Antibody variants against a conjugal transfer protein

The target is a conjugal transfer protein, or possibly one domain of it. The site is mostly helical and mixes hydrophobic side chains with polar groups and accessible backbone.

Target sequence: MNTYNNFTVKETNLLSIYMTGSKEGLLVAMNAALPFMEGEMRDFAARTLAKVGRMTEAEFTGLALYPADEV

Starting antibody Fv: VH: QVQLLQSGAELVRPGSSVKISCKASGYTSTFSTDHWVKQRPGQGLEWIGQIIPEFGLTHYNGNFRDKATLTADKSSSTAYMHLSSLTSEDSAVYFCARRLQGRVYFSYWGQGTLVTVSA VL: DIQMTQSPASLSVSVGETVTITCRASENIHKSLIWYQQKQGKSPQLLVYASSKLADGVPSRFSGSGSGTQYSLKINSLQSEDFGSYYCQHNYAISFTFGAGTKLEIK

Predicted structure:
């Protein structure tokens, strides 16, 4: 069952760029990407990253980043 | 299904530049990212970079930061790679590849574009 | 950047044999490892993702394994269509580095 509890479509799209298969991997990838972002984009990414950081691994594995037309 | 069609082979002189296109057709997700990969004759695959037009982002392999520039045209579903200051080391087949949202792998690959740099 | 060391560079084997190809990452990539097959003159094709998950349509004689820095692709009972080149790739952090490849040739 897919849940999008606290994530918008834009946040979901951002997270999908850096998906590696684990919460830790996603956090590492997004932190590595932040220096290449500026202004509002970086602030948005940082807020999205913080939301993921507050999730448990169980909550994260329940997060679906697939587009609806792919399932 | 998605098909990625790349522009045709290029024969160019050292010091010049080339722009390769990669046009997507068929069904696709609402969000995906495009990647470019180099393969020299008889050699392995080398990741060049990716472009994410929705966020205005590009990420490059450091070895290609001064060689490749990635752009895209969302209205025509076409990605581009510009290679500058060509040398014989740039002679290779160049692939575009597409990663669908939520996947960790490249789902679709173009047929490749041969670039030959010859005096 | 994370370096990938793939071995062997080439392997000459007969149909029916079992082979193992390895990739070693310079740091922990947390199973963010992908295997592709490339036939001569063709684009790469997905075999395995997330270290051990087979892509749709890939024969069960293929299997991937590993964690941390050490990963393997095993091909049981080789078929004639399995000859070609194999590449590992990681997607950890913001790069998508490939191993140098393994050319699998008929003996």
């Amino acid at each position: 069952m897919n849940t999008y509890n606290n994530f918008t479509v834009k946040e979901t799209n951002l997270l999908s760029i850096y998906m590696t298969g684990s919460k830790e991997g996603l956090l590492v990838a997004m932190n590595a990407a932040l220096p290449f972002m500026e202004g509002e984009m970086r602030d948005f990414a940082a807020r999205t990253l913080a939301k993921v950081g507050r999730m448990t691994e169980a909550e994260f594995t329940g997060l679906a980043l697939y587009p609806a037309d792919e399932v | 299904q998605v098909q990625l069609l790349q522009s045709g082979a290029e024969l160019v002189r050292p010091g010049s530049s080339v722009k390769i296109s990669c046009k997507a057709s068929g069904y696709t997700s609402t969000f995906s990212t495009d990647h470019w990969v180099k393969q020299r004759p008889g050699q392995g695959l080398e990741w060049i970079g990716q472009i994410i037009p929705e966020f205005g982002l590009t990420h490059y392999n450091g070895n290609f930061r001064d060689k490749a520039t990635l752009t895209a045209d969302k209205s025509s579903s076409t990605a581009y790679m510009h290679l500058s200051s060509l040398t014989s080391e740039d002679s290779a087949v160049y692939f575009c590849a597409r990663r669908l949202q939520g996947r960790v792998y490249f789902s679709y690959w173009g047929q490749g574009t041969l670039v030959t740099v010859s005096a | 950047d994370i370096q990938m060391t793939q071995s062997p560079a080439s392997l000459s084997v007969s149909v029916g044999e079992t082979v193992t190809i390895t990739c070693r990452a310079s740091e922990n990539i947390h199973k963010s490892l992908i295997w592709y097959q490339q036939k001569q003159g063709k684009s790469p094709q997905l075999l395995v993702y997330a270290s051990s998950k087979l892509a749709d349509g890939v024969p069960s004689r293929f299997s991937g394994s590993g964690s941390g820095t050490q990963y393997s692709l095993k091909i049981n009972s080789l078929q004639s269509e399995d000859f070609g080149s194999y590449y590992c790739q990681h997607n950890y952090a913001i790069s998508f580095t490939f191993g140098a490849g393994t050319k699998l040739e008929i003996k």

All structures and binding outcomes here are computed predictions, not laboratory measurements. Numbering runs sequentially along each chain. Antibody residues are marked VH or VL, and unmarked residues are the target's.

At the start, VH surrounds Asn13 and Ile17, VL covers a patch from Thr20 to Phe36, and both meet Tyr18. Each variant is made from and compared with the parent, the best design so far. Its changes carry forward only if it becomes the new parent.

Problem 1. Is VH p.Thr28His + p.Phe31Asn something I'd regret ordering?

Solution. Not really; predicted binding is about the same, and the parent stays. VH Asn31 keeps the ring's contacts with Asn13 and Ile17 and adds hydrogen bonds to Ser16 and the Asn13 backbone, so an aromatic side chain seems unnecessary here. VH position 28 has no stable contact either way.

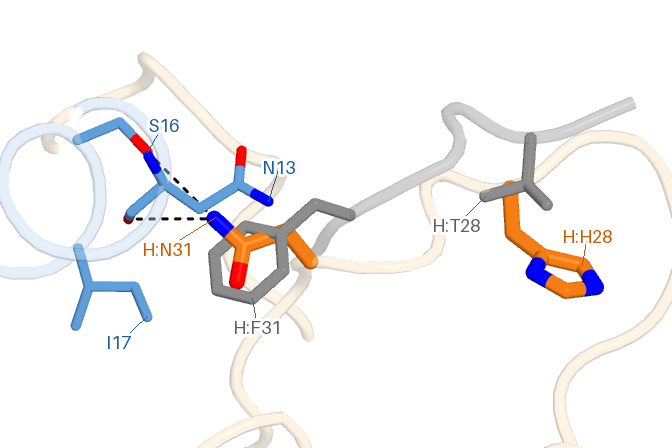
VH p.Thr28His + p.Phe31Asn, old side chains gray and new ones orange, with target Asn13, Ser16 and Ile17 in blue. Each close-up shows one of several predicted models, with close polar atoms joined by dashes; the text goes by what most predictions agree on, which may be fewer bonds.

Problem 2. Should I prioritize VH p.Thr33Ser + p.Gln101Arg?

Solution. Yes; predicted binding rises, and this becomes the parent. VH Arg101 keeps glutamine's hydrogen bond to Asn13 and trades contact with Ser16 and Pro67 for packing and hydrogen bonding at Thr12. VH Arg99 gains a bond to the Met19 backbone. Arginine's reach may help, though VH Ser33, which gives up a faint Ile17 contact, could also contribute.

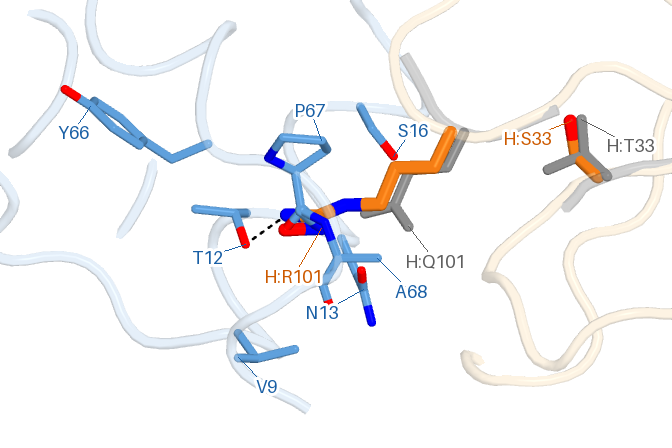
VH p.Thr33Ser + p.Gln101Arg with target Thr12, Asn13, Ser16 and Pro67.

Problem 3. Does VH p.Arg101Gly + VL p.His30Leu + p.Ile94Leu compromise binding?

Solution. No, it is predicted to roughly match the parent, which stays. VH Gly101 loses the bonds to Thr12 and Asn13, and VL Leu30 touches Glu24 without histidine's hydrogen bond. VL Leu94 holds Tyr18, Ala32 and Ala33 but releases Ala29 and Phe36. These losses are apparently cheap or offset.

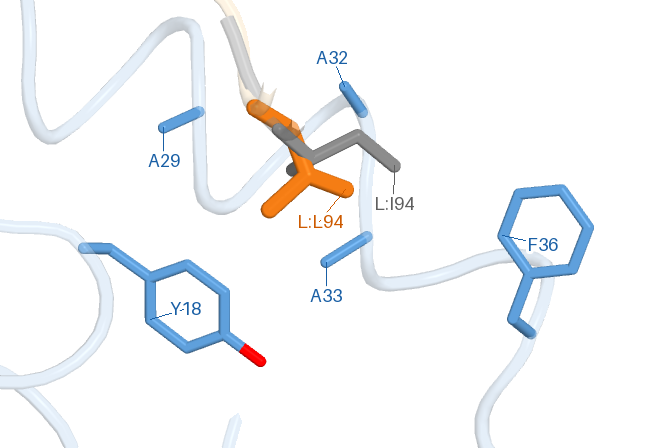
VL p.Ile94Leu with target Tyr18, Ala29, Ala32, Ala33 and Phe36.

Problem 4. Would I regret ordering VH p.Arg101Leu + VL p.Ala93Pro?

Solution. Probably; modelled binding gets worse. VH Leu101 rests on Ser16 without arginine's hydrogen bonds, and VL Pro93 meets Val28 and Ala29. Variant 3 tolerated losing those bonds, so a greasy side chain in polar surroundings, or proline's rigidity, may be the cost.

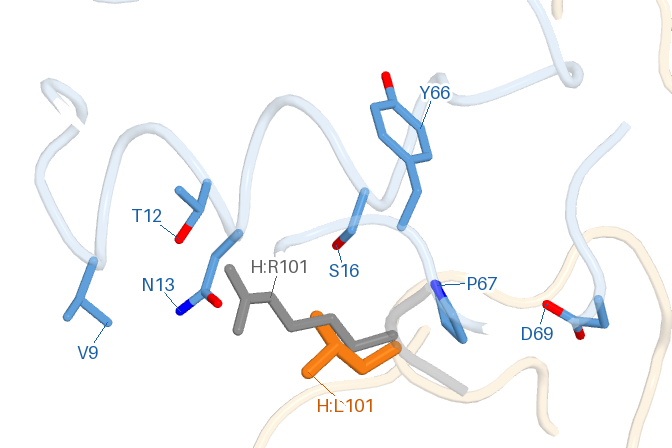
VH p.Arg101Leu with target Thr12, Asn13 and Ser16.

Problem 5. Does VH p.Phe31Tyr + p.His59Gly + VL p.Ser32Leu deserve priority?

Solution. No; predicted binding falls sharply. VH Tyr31 leaves Asn13 and Ile17, VH Gly59 loses histidine's packing and its hydrogen bond to Tyr18, and VL Leu32 cannot make serine's bond to the Thr20 backbone. With losses across the site, no single change can be blamed.

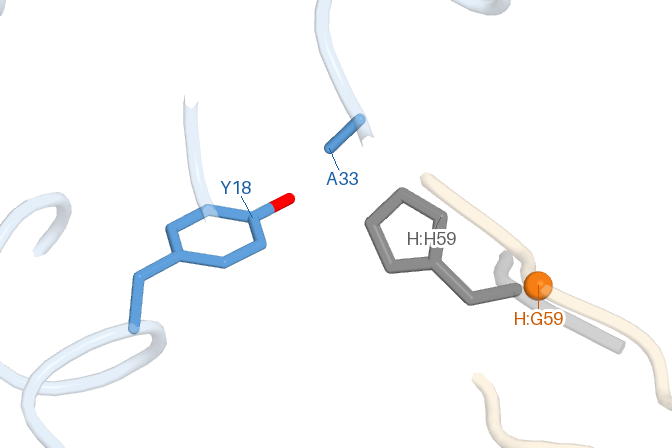
VH p.His59Gly with target Tyr18 and Ala33.

Problem 6. Does VH p.Arg99Ile + p.Arg101Ser + p.Val104Lys compromise binding?

Solution. Yes, predicted binding is weaker. VH Arg99 donates hydrogen bonds to the backbone of Ser16, Ile17 and Met19, which isoleucine's side chain cannot do. VH Ser101 only grazes Pro67 and Asp69. VH Lys104 bonds to the Ile17 backbone, but apparently does not compensate.

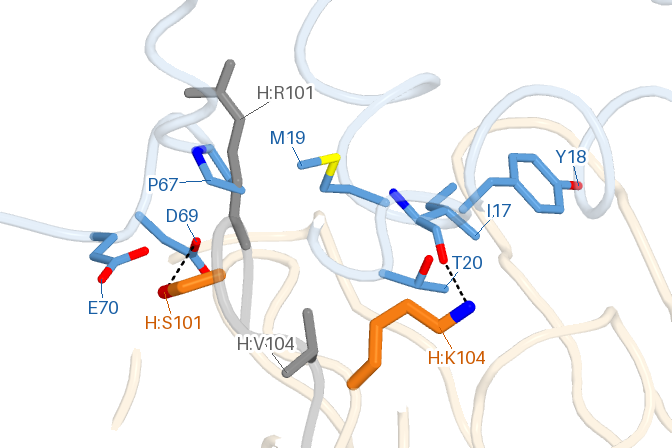
VH p.Arg101Ser + p.Val104Lys with target Ile17, Tyr18, Met19 and Pro67.

Problem 7. Is VH p.Phe55Pro + p.Arg101Leu + p.Val104Ile an order I'd regret?

Solution. Probably; computed binding is far worse. The VH Phe55 ring spans Lys10, Asn13, Leu14, Ile17 and Met41, whereas proline reaches only Met41. Uncovering that surface is a plausible cost, alongside the lost bonds at VH position 101 and the looser fit of VH Ile104 against Met19.

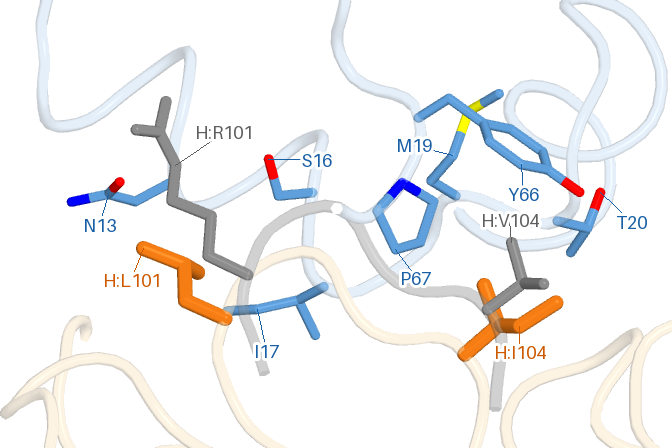
VH p.Arg101Leu + p.Val104Ile with target Asn13, Ser16, Met19 and Thr20.

Problem 8. Should I prioritize VH p.Arg99Asp + p.Arg101Trp?

Solution. No; binding is expected to fall. VH Asp99 loses arginine's backbone bonds, as fits a carboxylate that has no hydrogen to offer carbonyl oxygens. VH Trp101 lies against Asn13 and Tyr66, but this packing does not appear to cover the losses.

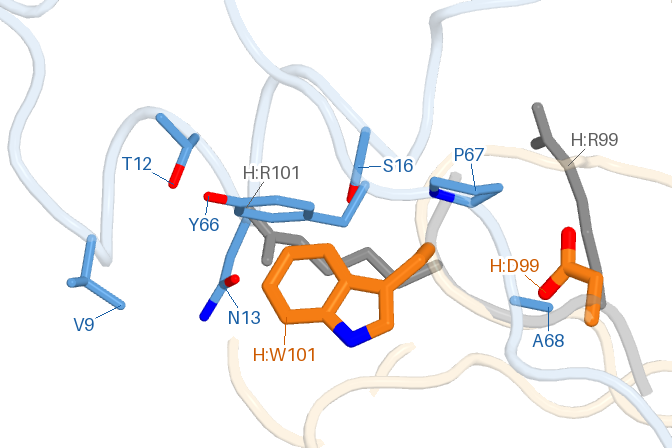
VH p.Arg99Asp + p.Arg101Trp with target Asn13, Ser16 and Tyr66.

Problem 9. Does VH p.Gln50Ser + p.Arg101Thr + p.Gly102Thr compromise binding?

Solution. Yes, modelled binding declines. VH Thr101 bonds to Ser16 instead of Thr12 and Asn13, VH Thr102 brushes Tyr66, Pro67 and Glu70, and VH Ser50 loses a marginal Ile17 contact. VH Val104 also leaves Met19, so the branched threonines may reshape the loop.

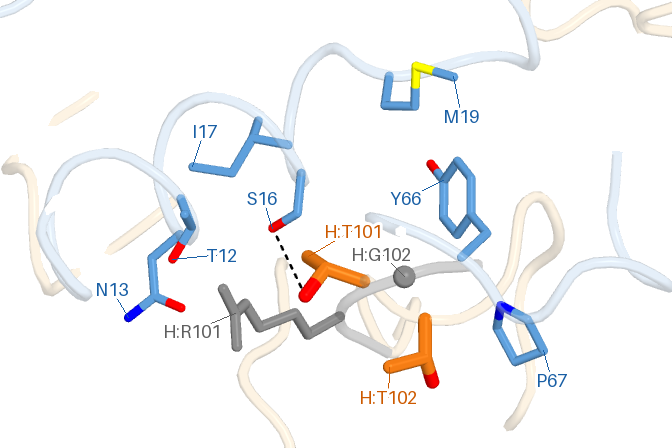
VH p.Arg101Thr + p.Gly102Thr with target Ser16, Ile17, Tyr66 and Pro67.

Problem 10. Would I regret ordering VH p.Ile52Pro + VL p.Ser32Asp + p.Tyr92Asn?

Solution. Probably; predicted binding worsens. VL Asp32 loses the Thr20 backbone bond, and the smaller VL Asn92 no longer covers Gly25 and Val28. VH Pro52 still meets Ile17, but VH Phe31 comes away from Asn13 and Ile17. Any of these could matter.

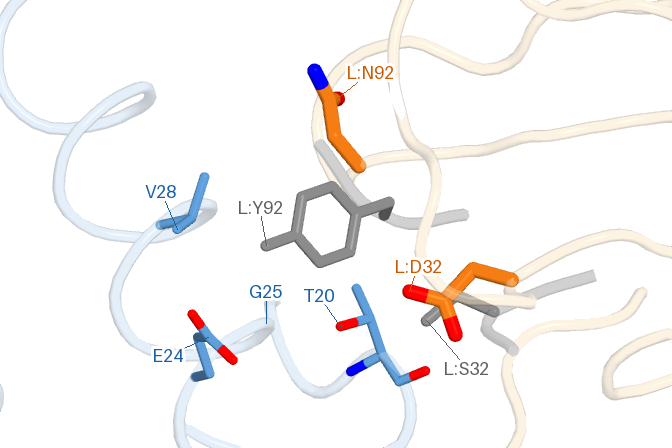
VL p.Ser32Asp + p.Tyr92Asn with target Thr20, Gly25 and Val28.

Problem 11. Should VH p.Leu57Arg + VL p.Ser32Leu + p.Ile94Phe be high on my list?

Solution. No; predicted binding is much poorer. The antibody cannot be placed reliably, so no new contacts explain the result. In the parent, VH Leu57 lies on Met37 and Met41, VL Ser32 bonds to Thr20, and VL Ile94 fits against Tyr18 and Phe36. Added charge or bulk may disrupt these fits.

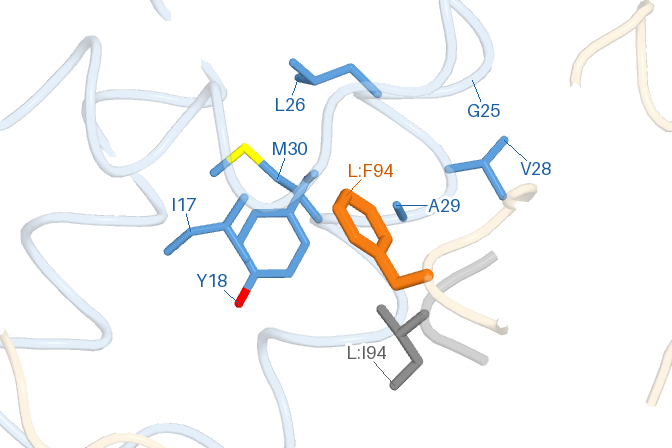
VL p.Ile94Phe, superimposed on the parent's pose, with target Tyr18, Val28 and Ala29.

Problem 12. Does VH p.Phe55Leu + p.Leu57Tyr + VL p.Ile94Ala compromise binding?

Solution. Yes, severely, in the prediction. VH Leu55 retains only Leu14 and Met41, and VL Ala94 is too short to cover isoleucine's patch. VH Tyr57 hydrogen-bonds to Tyr18 while VH His59 loses its hold there. Reduced hydrophobic packing by both chains is a likely contributor.

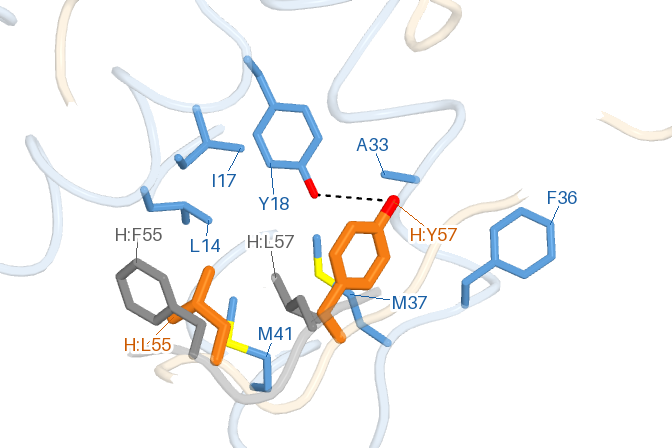
VH p.Phe55Leu + p.Leu57Tyr with target Leu14, Tyr18, Met37 and Met41.

Problem 13. Is VH p.Phe31Val + p.Arg101Gly + VL p.Ala93Gly something I'd regret ordering?

Solution. No; predicted binding improves, and this becomes the parent. VH Val31 preserves the Asn13 and Ile17 contacts, and VL Gly93 remains peripheral. VH Gly101 gives up arginine's bonds, but neighbouring VH Gly102 gains a backbone-to-backbone hydrogen bond with Ser16. Flexibility may let the loop settle, although the same glycine brings no net gain in variant 3, so its companions probably matter.

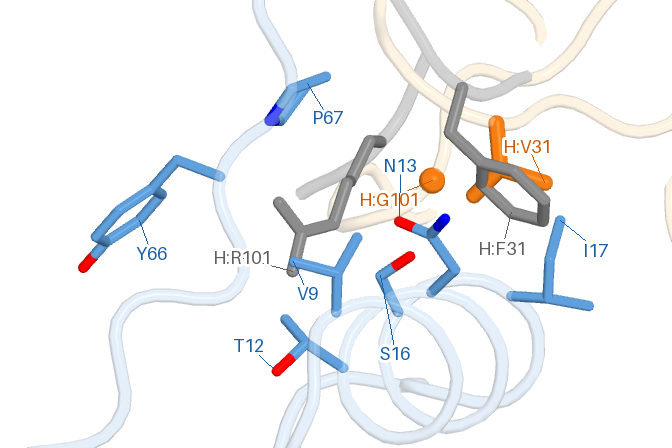
VH p.Phe31Val + p.Arg101Gly with target Thr12, Asn13, Ser16 and Ile17.

Problem 14. Should I prioritize VH p.Phe55Tyr + p.Gly101Pro + VL p.Tyr92Trp?

Solution. No; computed binding falls. VH Tyr55 keeps Leu14 and Met41 but loses Lys10 and Asn13, and VH Pro101 only skims the target. VL Trp92 adds Glu24 and Gly25 to its contacts. The extra hydroxyl or a stiffer loop may outweigh that wider coverage.

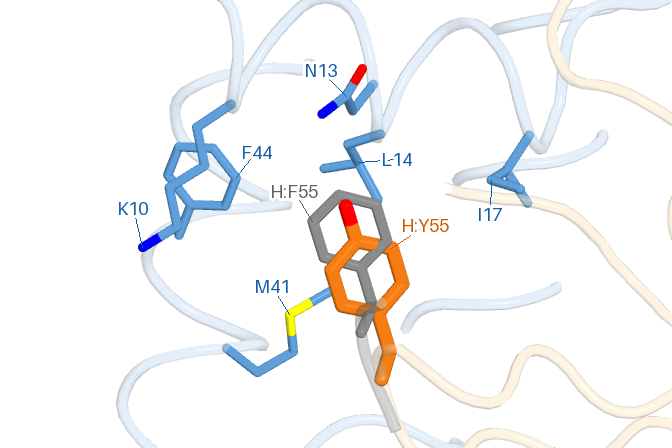
VH p.Phe55Tyr with target Lys10, Asn13, Leu14 and Met41.

Problem 15. Does VL p.His30Leu + p.Ser51Ala + p.Ile94Leu compromise binding?

Solution. No, predicted binding is about level, and the parent stays. VL Leu30 sits more fully against Glu24, while VL position 51 still has no stable contact. VL Leu94 keeps isoleucine's contacts except Ala29, again suggesting that a similarly sized aliphatic side chain serves here.

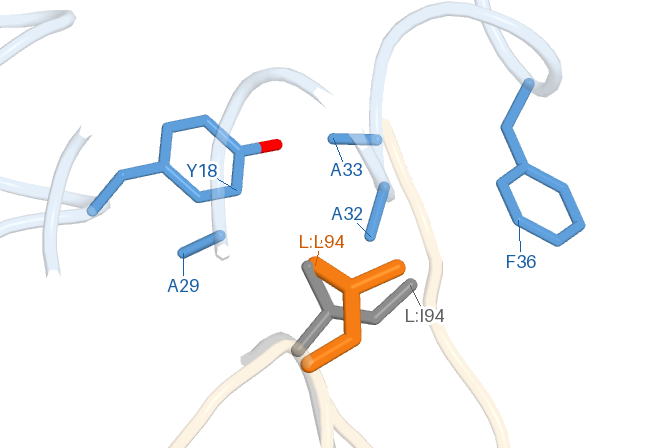
VL p.Ile94Leu with target Tyr18, Ala29, Ala32, Ala33 and Phe36.

Problem 16. Would I regret ordering VH p.Ser32Phe + p.Leu100Pro + VL p.His30Leu?

Solution. No; modelled binding improves, and this becomes the parent. VH Pro100 rests against Asp69, where leucine only grazes Pro67. VH Phe32 hardly touches the target, yet VH Tyr27 and VH Ser29 now reach Asp69 and Ala68, suggesting reshaped loops. VL Leu30 meets Glu24, as it does in the neutral variants 3 and 15, so the VH pair is the likelier source, though unproven.

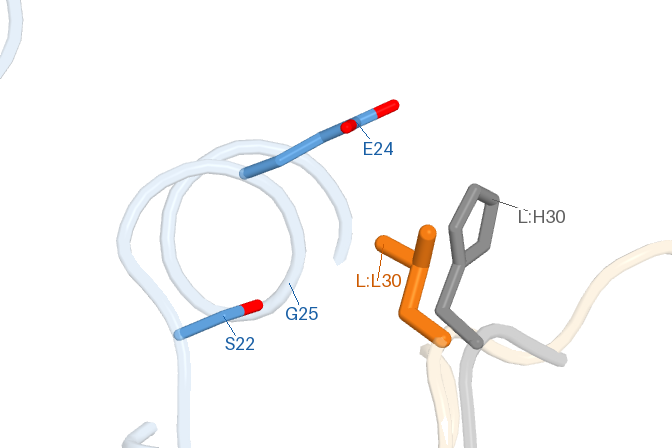
VL p.His30Leu with target Ser22, Glu24 and Gly25.

Problem 17. Does VH p.Phe55Arg + p.Gly102Leu + VL p.Asn91Glu deserve priority?

Solution. No; predicted binding drops steeply. VH Arg55 bonds to the Lys10 backbone but abandons Asn13 and Leu14. VH Leu102 keeps the Ser16 bond and adds packing, while VH Tyr27 and VH Ser29 lose Asp69 and Ala68. VL Glu91 remains marginal at Thr20. Charge on a hydrophobic patch and crowding by leucine are both possible causes.

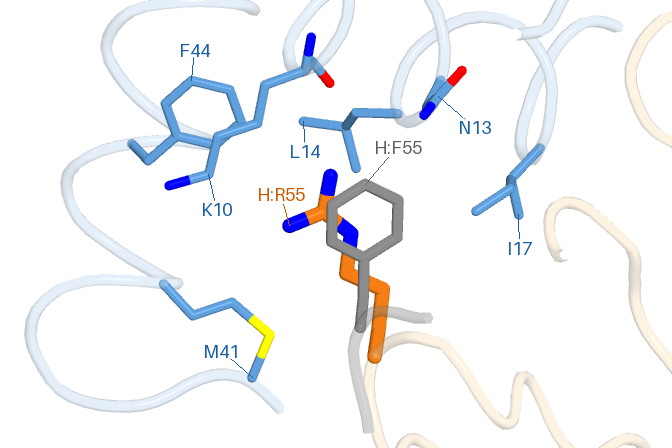
VH p.Phe55Arg with target Lys10, Asn13, Leu14 and Met41.

The best design overall is variant 16, predicted to bind far better than the start, with a confidently modelled interface. It carries VH p.Phe31Val + p.Ser32Phe + p.Thr33Ser + p.Leu100Pro + p.Gln101Gly and VL p.His30Leu + p.Ala93Gly.

Final sequence: VH: QVQLLQSGAELVRPGSSVKISCKASGYTSTVFSDHWVKQRPGQGLEWIGQIIPEFGLTHYNGNFRDKATLTADKSSSTAYMHLSSLTSEDSAVYFCARRPGGRVYFSYWGQGTLVTVSA VL: DIQMTQSPASLSVSVGETVTITCRASENILKSLIWYQQKQGKSPQLLVYASSKLADGVPSRFSGSGSGTQYSLKINSLQSEDFGSYYCQHNYGISFTFGAGTKLEIK

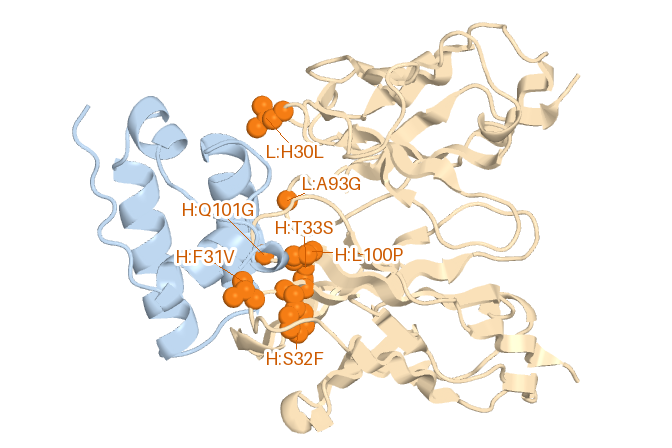
The whole final complex, target pale blue and antibody pale orange, with side chains that differ from the start as orange spheres.

The predictions favor keeping the target's hydrophobic surface covered: VH Phe55 on Leu14 and Met41, VH Val31 and VH Ile52 on Ile17, VH Leu57 on Tyr18 and Met37, VL Tyr92 on Val28, and isoleucine or leucine at VL position 94 against Tyr18, Ala32 and Ala33. They also favor hydrogen bonds from VH His59 to Tyr18 and from VH Arg99 to the Ile17 backbone.

In the best model, a compact proline-glycine-glycine stretch at VH positions 100 to 102 touches Asp69 and pairs its backbone with Ala68 and Ser16. VH Arg103 forms salt bridges with Asp69 and Glu70, and VH Tyr108 hydrogen-bonds to Asp69.

Because every variant combines changes, warnings about single positions are inferences. The predictions disfavor replacing VH Phe55, even with tyrosine, removing the hydrogen-bonding groups of VH His59 or VH Arg99, and putting leucine or aspartate in place of VL Ser32. They also argue against arginine or tyrosine at VH position 57, and against markedly shrinking or enlarging the side chains at VL positions 92 and 94.